# A nanobody against a DUF2624 domain-containing protein

The nanobody covered a largely helical surface on a DUF2624 domain-containing protein from Bacillaceae. Greasy side chains from the target's N-terminal and C-terminal helices lay together there, bordered by lysines and tyrosines. The structures and outcomes described here were all computed, and no affinity was measured.

Target sequence, possibly a single domain: MKIVQQIVNKKVNNITPKELLKYSKQYNIPITDQQAHTLVSVIRQQPVNIYNLEERRNLIKQIAQVTDRETARRVNELFQQLM

Starting nanobody: QVQLQESGGGLVQPGGSLRLSCAASGSFYSILLTGWYRQAPGKQREQVATIVRPSIIDYADSVKGRFTISRDNAKNTVYLQMNSLKPEDTAVYYCNAIYHITKTRKGESWGQGTQVTVSS

Structure prediction before any mutation:
Amino acid sequence: MKIVQQIVNKKVNNITPKELLKYSKQYNIPITDQQAHTLVSVIRQQPVNIYNLEERRNLIKQIAQVTDRETARRVNELFQQLM
Amino acid sequence: QVQLQESGGGLVQPGGSLRLSCAASGSFYSILLTGWYRQAPGKQREQVATIVRPSIIDYADSVKGRFTISRDNAKNTVYLQMNSLKPEDTAVYYCNAIYHITKTRKGESWGQGTQVTVSS
Repeated sequence: MKIVQQIVNKKVNNITPKELLKYSKQYNIPITDQQAHTLVSVIRQQPVNIYNLEERRNLIKQIAQVTDRETARRVNELFQQLM
Repeated sequence: QVQLQESGGGLVQPGGSLRLSCAASGSFYSILLTGWYRQAPGKQREQVATIVRPSIIDYADSVKGRFTISRDNAKNTVYLQMNSLKPEDTAVYYCNAIYHITKTRKGESWGQGTQVTVSS
């Protein structure tokens, strides 16, 4: 549904480090303050459509590079719930 | 497959408050989106407030700061707290849900609507 995609992509592409840290605690996916700022910077340089498979996979790889593979796997699970 | 029942509409003075409820029942795998739309006479239906699972919220600009959407997962119920109501908020308010019928199939349901009238 287009409305779901619009709302989700808007949140992802406009997320702040503070919001990202709040979601990480809410979902029990711990990241550091430095990692949150780095991830936001990555997203700001190249906004993502998480409903595009290639773009989503690229974001997940970048999350793995900034954090670790397990964190990226868990974030990917959250993205799958939005599908 | 999902039935939506709105409640809480009525007549209220400008500046007043109302709380709308939308209860979901029926058969579903999960609810992806629940939201409120409204339609005034002679106008197109417009989005008011939406929750996408698990807690991504979106508001129309015209209601930001005055309306608050919330959810009680245990009751499968979504609420719209409407404060500082204006005559321009007068409309029929509809609950909408987008839900998974299965892991891959989605459905959409609308409630029958509840009238909100803001008038002296």

Numbering runs sequentially along each chain rather than following an antibody scheme. Replacements were always in the nanobody, and each design was built on, and compared with, the best design so far.

## CDR1 and CDR2 across the helices

The first design combined Leu32→Phe in CDR1 with Ile56→Gln in CDR2. Leu32 had rested against target Val4 and Leu82, and Ile56 against target Lys11 and Leu82. The predicted effect was strongly negative, and no reliable binding arrangement emerged. A bulkier ring or a polar amide could each have disturbed this greasy region, but their effects could not be separated.

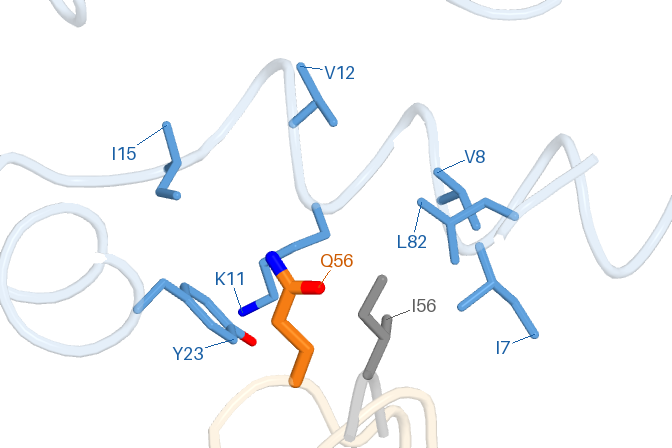
Ile56→Gln laid onto the earlier design's pose near target Val8, Lys11 and Leu82, with the old side chain gray, the new one orange and target residues blue. Throughout, dashed lines are the polar contacts of just the one model drawn; the discussion ignores those that don't recur across predictions.

Thr34→Ile in CDR1 came with Arg53→His in CDR2. Thr34 had no persistent target contact, while Arg53 hydrogen-bonded to the backbone of target Gln81. The modelled interface improved, and both replacements were carried forward. Ile34 stayed clear of the target and His53 only grazed target Gln81 and Leu82, so the contacts did not explain the gain.

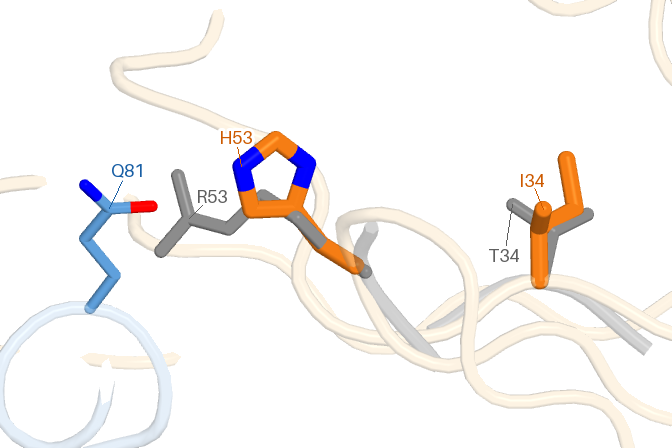
Arg53→His and Thr34→Ile, with target Gln81.

Ser55→Asp altered a CDR2 residue that brushed target Tyr23, Gln26 and Tyr27. Predicted binding was essentially unchanged, and serine stayed. Asp55 formed a hydrogen bond to target Gln26, but such a bond may repay little more than the cost of displacing water.

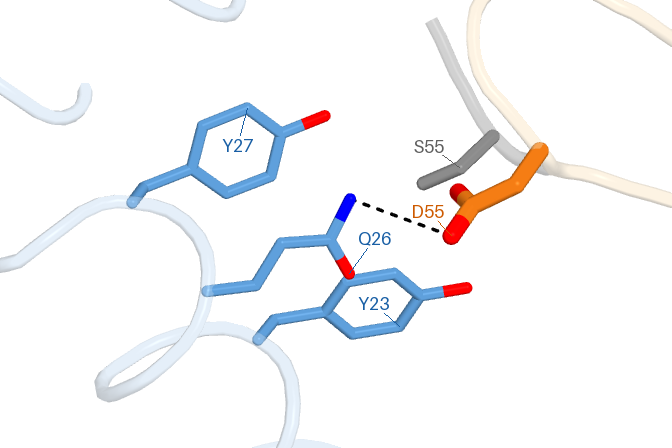
Ser55→Asp beside target Tyr23, Gln26 and Tyr27.

Thr50→Ser and Ile56→Trp changed CDR2 residues that lay against target Ile7 and Lys11, respectively. The modelled interface held level, and neither was kept. Trp56 reached target Val8, Lys11 and Leu82 and hydrogen-bonded to target Tyr23, while nanobody Leu32 gained contact with target Met1. Ser55's neighbourhood thus had room for a large ring, but Ser50, lacking threonine's methyl group, nearly lost target Ile7. Gains and losses may have cancelled.

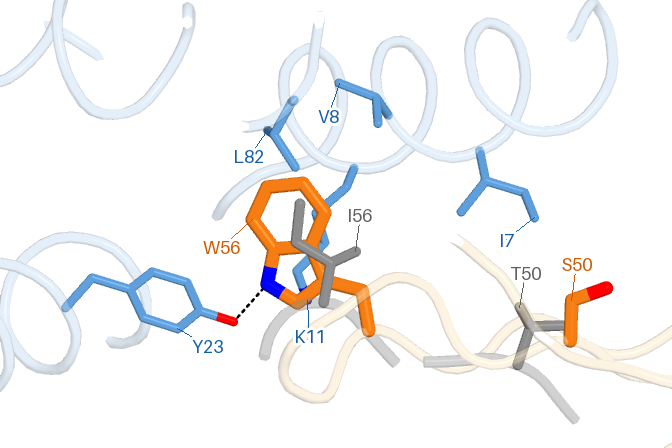
Ile56→Trp and Thr50→Ser among target Ile7, Val8, Lys11, Tyr23 and Leu82.

Leu32→Ser, made alone, shortened the side chain lying on target Val4 and Leu82. This design was expected to be a much weaker binder, and it had no dependable pose. A small hydroxyl-bearing residue probably could not cover the nonpolar patch as leucine had.

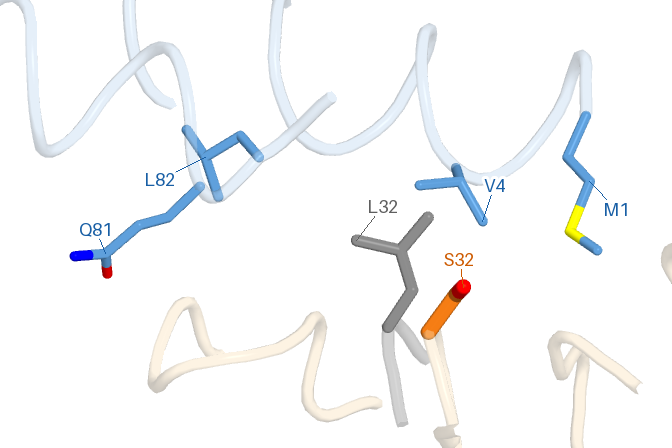
Leu32→Ser near target Met1, Val4, Gln81 and Leu82.

## CDR3 and the tyrosine edge

Arg105→Thr removed a positive charge from a CDR3 position with no lasting target contact. The predicted effect was neutral, and arginine remained. Thr105 also stayed off the target, suggesting that this side chain mattered little to the interface.

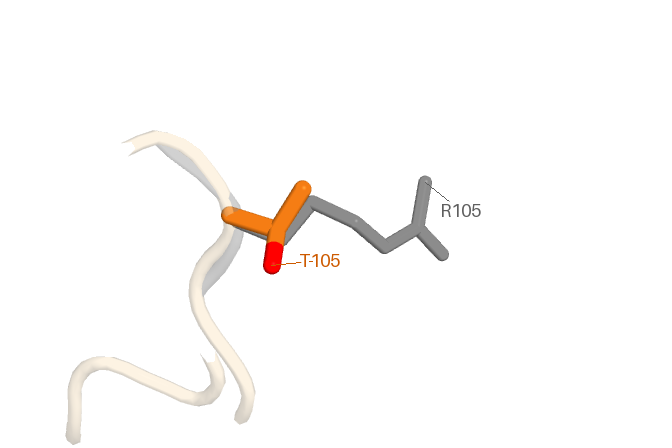
Arg105→Thr, with no target residue near enough to draw.

Ser55→Asn was paired with Ile56→Phe. The serine had skimmed target Tyr23, Gln26 and Tyr27, and the isoleucine had leaned on target Lys11. The modelled interface deteriorated, so the pair was dropped. Asn55 made only glancing contacts, Phe56 met target Val8, Lys11 and Tyr23, and nanobody Leu32 reached target Met1. The added contacts left the decline unexplained, and neither replacement could be singled out.

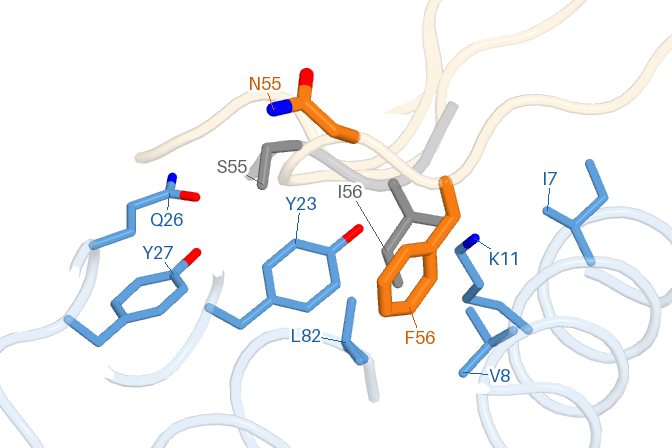
Ile56→Phe and Ser55→Asn near target Val8, Lys11, Tyr23, Gln26 and Tyr27.

## The C-terminal patch and the lysine edge

Leu32→Tyr and His53→Tyr placed aromatic rings near the target's C-terminus. Leu32 had covered target Val4 and Leu82, while His53 lightly touched target Gln81 and Leu82. Together they were expected to hurt badly. Tyr32 kept leucine's partners and added a hydrogen bond to the backbone of target Leu82, which Tyr53 just brushed. Crowding was a possible cause, though the contacts did not establish it.

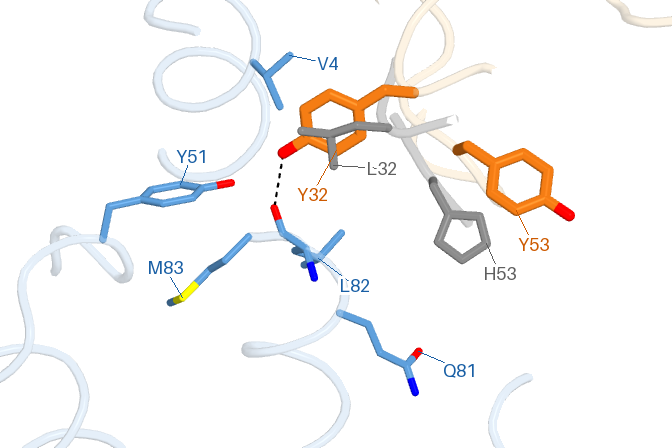
Leu32→Tyr and His53→Tyr near target Val4, Gln81, Leu82 and Met83.

Pro54→Ala accompanied Asp58→Asn in CDR2. Pro54 had sat against target Tyr27, and Asp58 had touched target Ile7 while forming a salt bridge with target Lys10. Predicted binding stayed about the same, and neither was adopted. Asn58 kept the Ile7 contact without the salt bridge, and Ala54 largely withdrew from Tyr27. Nanobody His53, however, now lay on target Tyr27 and hydrogen-bonded to it and to target Gln81, perhaps offsetting those losses.

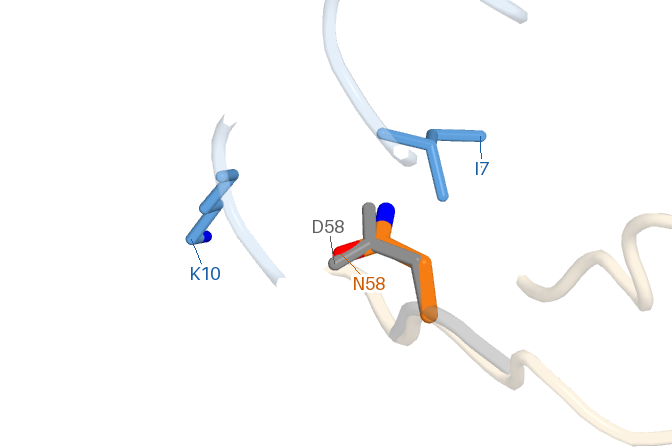
Asp58→Asn beside target Ile7 and Lys10.

Asp58→Asn was then combined with Ile56→Val, altering both the salt bridge to target Lys10 and the packing against target Lys11. The predicted effect was sharply negative, with no trustworthy pose. Because Asn58 had been tolerated alongside Ala54, suspicion fell on the shorter valine, or on weakening both neighbouring contacts at once.

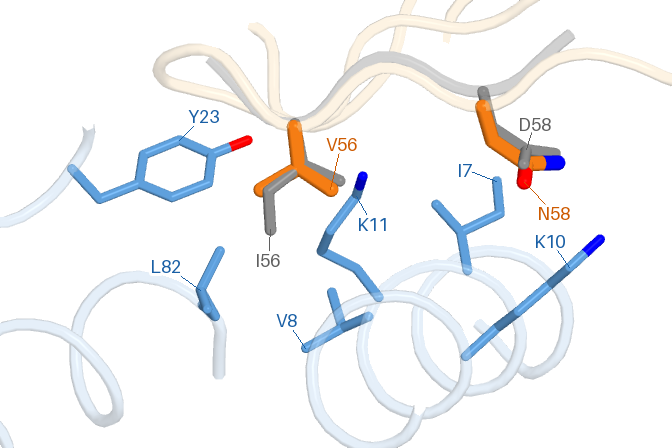
Ile56→Val and Asp58→Asn near target Ile7, Val8, Lys10 and Lys11.

## Where the target's two ends meet

Leu32→Asn and Leu33→Phe changed adjacent CDR1 leucines. Both had touched target Val4, and Leu32 also met target Leu82. The result was expected to be a far weaker binder, and it could not be placed on the target with confidence. A polar residue at 32 fitted the earlier trouble with serine, although the larger Phe33 may also have contributed.

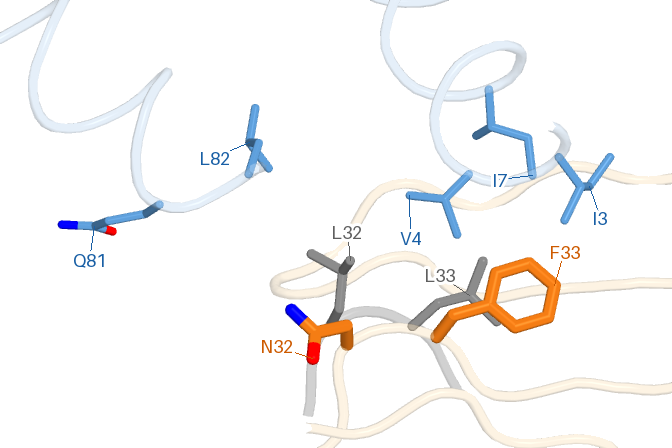
Leu33→Phe and Leu32→Asn near target Ile3, Val4, Ile7 and Leu82.

His100→Asp changed a CDR3 residue that only skirted target Gln81 and Met83. The modelled interface deteriorated severely, leaving no convincing pose. Such light contacts did not account for the loss. The new negative charge may have been unwelcome near the end of a helix, where backbone carbonyls and the chain's terminal carboxylate gather, or it may have altered the loop's shape.

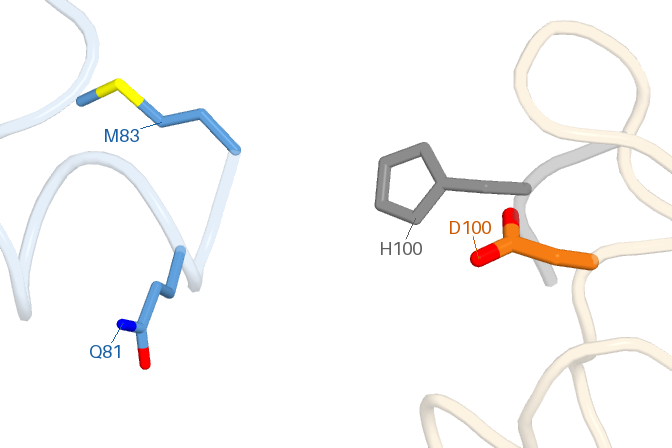
His100→Asp near target Gln81 and Met83.

## Around target Tyr27 and Leu82

Pro54→Leu exchanged the rigid ring resting on target Tyr27 for a branched, flexible side chain. The predicted effect was positive, and this became the best design so far. Leu54 still lay against Tyr27, while nanobody His53 gained packing on that ring and hydrogen bonds to it and to target Gln81. The same His53 contacts had appeared with Ala54, suggesting that removing proline let the loop adjust. Leucine may have preserved the packing that alanine gave up.

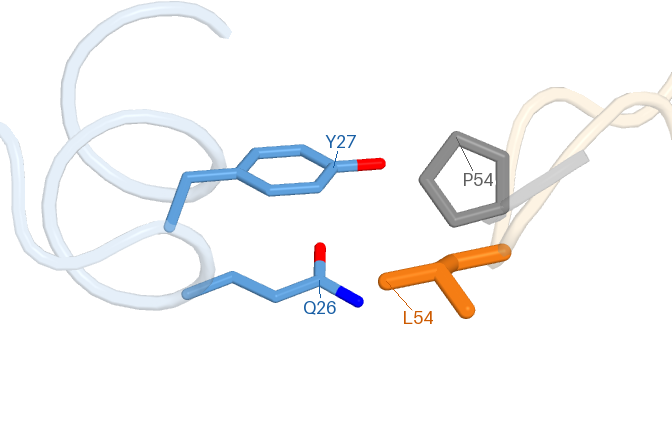
Pro54→Leu beside target Gln26 and Tyr27.

His53→Arg, restoring the starting residue, came with Gly107→Glu in CDR3. His53 had been hydrogen-bonded to target Tyr27 and Gln81 and had touched target Leu82, whereas Gly107 had no regular partner. The pair was expected to help, and both were carried forward. Arg53 lay along target Gln81 and bonded to its backbone, while Glu107 grazed target Met1. Nanobody Leu54 gained a backbone hydrogen bond to target Tyr27 and reached target Leu78 and Leu82, although nanobody Ser55 lost a hydrogen bond to target Gln26. Better seating of Leu54 was a plausible reason, but neither replacement was tested alone.

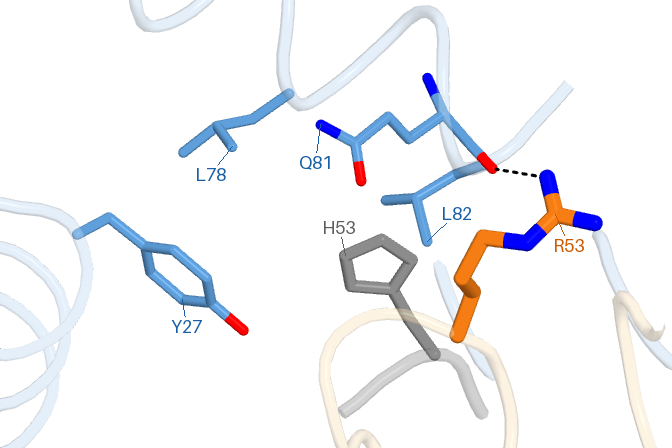
His53→Arg among target Tyr27, Leu78, Gln81 and Leu82.

Leu32→Trp enlarged the residue covering target Val4 and Leu82. Its predicted effect was strongly negative. Trp32 kept those partners, added target Met1 and Met83, and hydrogen-bonded to the backbone of target Leu82. However, nanobody Leu54 lost its backbone bond to target Tyr27, suggesting that the bulky ring shifted CDR2 out of place.

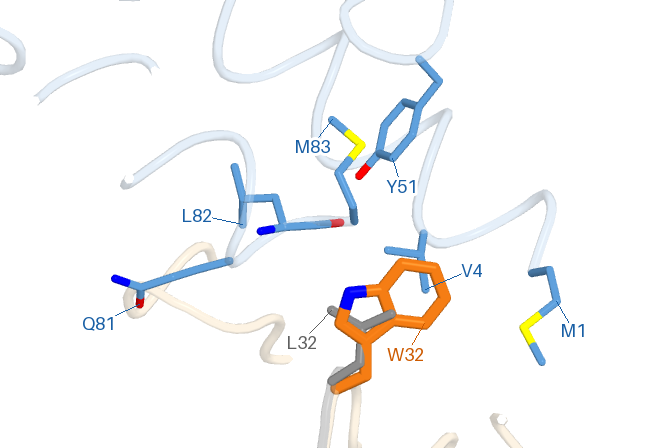
Leu32→Trp among target Met1, Val4, Gln81, Leu82 and Met83.

## CDR3 and CDR2 at the margins

Arg105→Ile put a hydrophobic residue at a position that still had no stable target contact. The modelled interface neither improved nor deteriorated, and arginine was retained. Like threonine, isoleucine found no partner, probably because the position lay too far from the target.

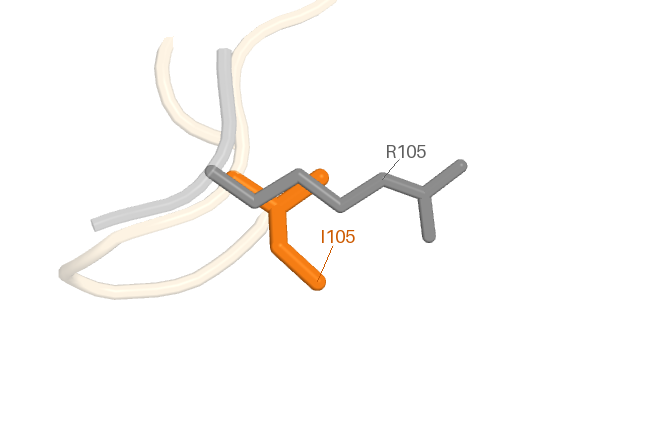
Arg105→Ile, with no target residue within drawing range.

Leu54→Val was joined by Asp58→Leu. Leu54 had contacted target Tyr27, Leu78 and Leu82, and Asp58 had met target Ile7 and paired with target Lys10. The combination was expected to hurt greatly, and it yielded no credible pose. Valine's shorter reach and the loss of a polar partner for the lysine were both possible causes.

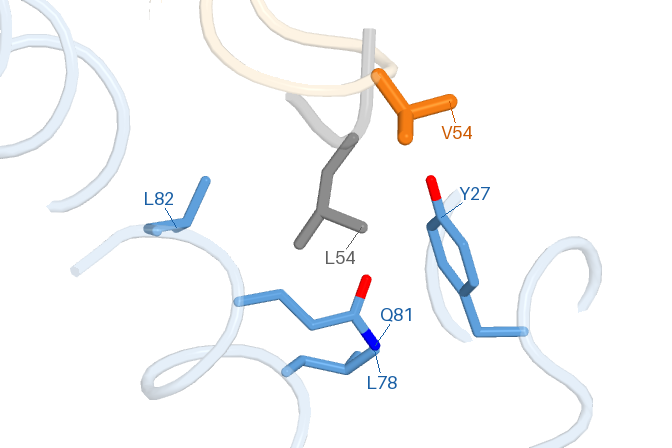
Leu54→Val laid onto the earlier design's pose near target Tyr27, Leu78, Gln81 and Leu82.

## The whole interface

The best design overall carried Thr34→Ile, Pro54→Leu and Gly107→Glu, with position 53 back at arginine. It had a confidently modelled interface and was expected to be a much stronger binder than the starting nanobody.

Final nanobody: QVQLQESGGGLVQPGGSLRLSCAASGSFYSILLIGWYRQAPGKQREQVATIVRLSIIDYADSVKGRFTISRDNAKNTVYLQMNSLKPEDTAVYYCNAIYHITKTRKEESWGQGTQVTVSS

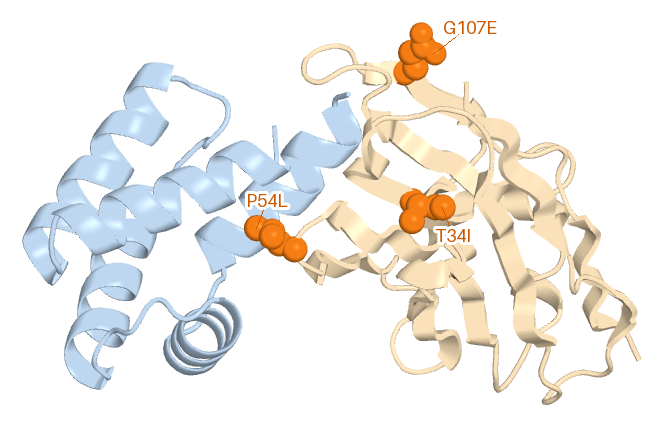
The final complex, with the target pale blue, the nanobody pale orange and side chains that differ from the start as orange spheres.

The predictions favored medium-sized aliphatic side chains on this target's greasy surface: Leu32 over target Val4 and Leu82, Leu54 against target Tyr27, Leu78 and Leu82, and Ile56 beside target Lys11 and Leu82. Nanobody Leu33 also covered target Val4, while Thr50 and Val52 covered target Ile7. At the edges, nanobody Arg53 and Lys106 hydrogen-bonded to the backbone of target Gln81 and Met83, respectively. Nanobody Asp58 paired with target Lys10, though that salt bridge was dispensable in one combination.

The predictions argued most clearly against aromatic or small polar residues at nanobody position 32 and aspartate at 100. Shortening 54 or 56 to valine was also disfavored, though only tested in pairs. Position 105 and aspartate at 55 made little difference. Overall, the models favored a close nonpolar fit that kept CDR2 seated, and extra contacts alone did not ensure a predicted gain.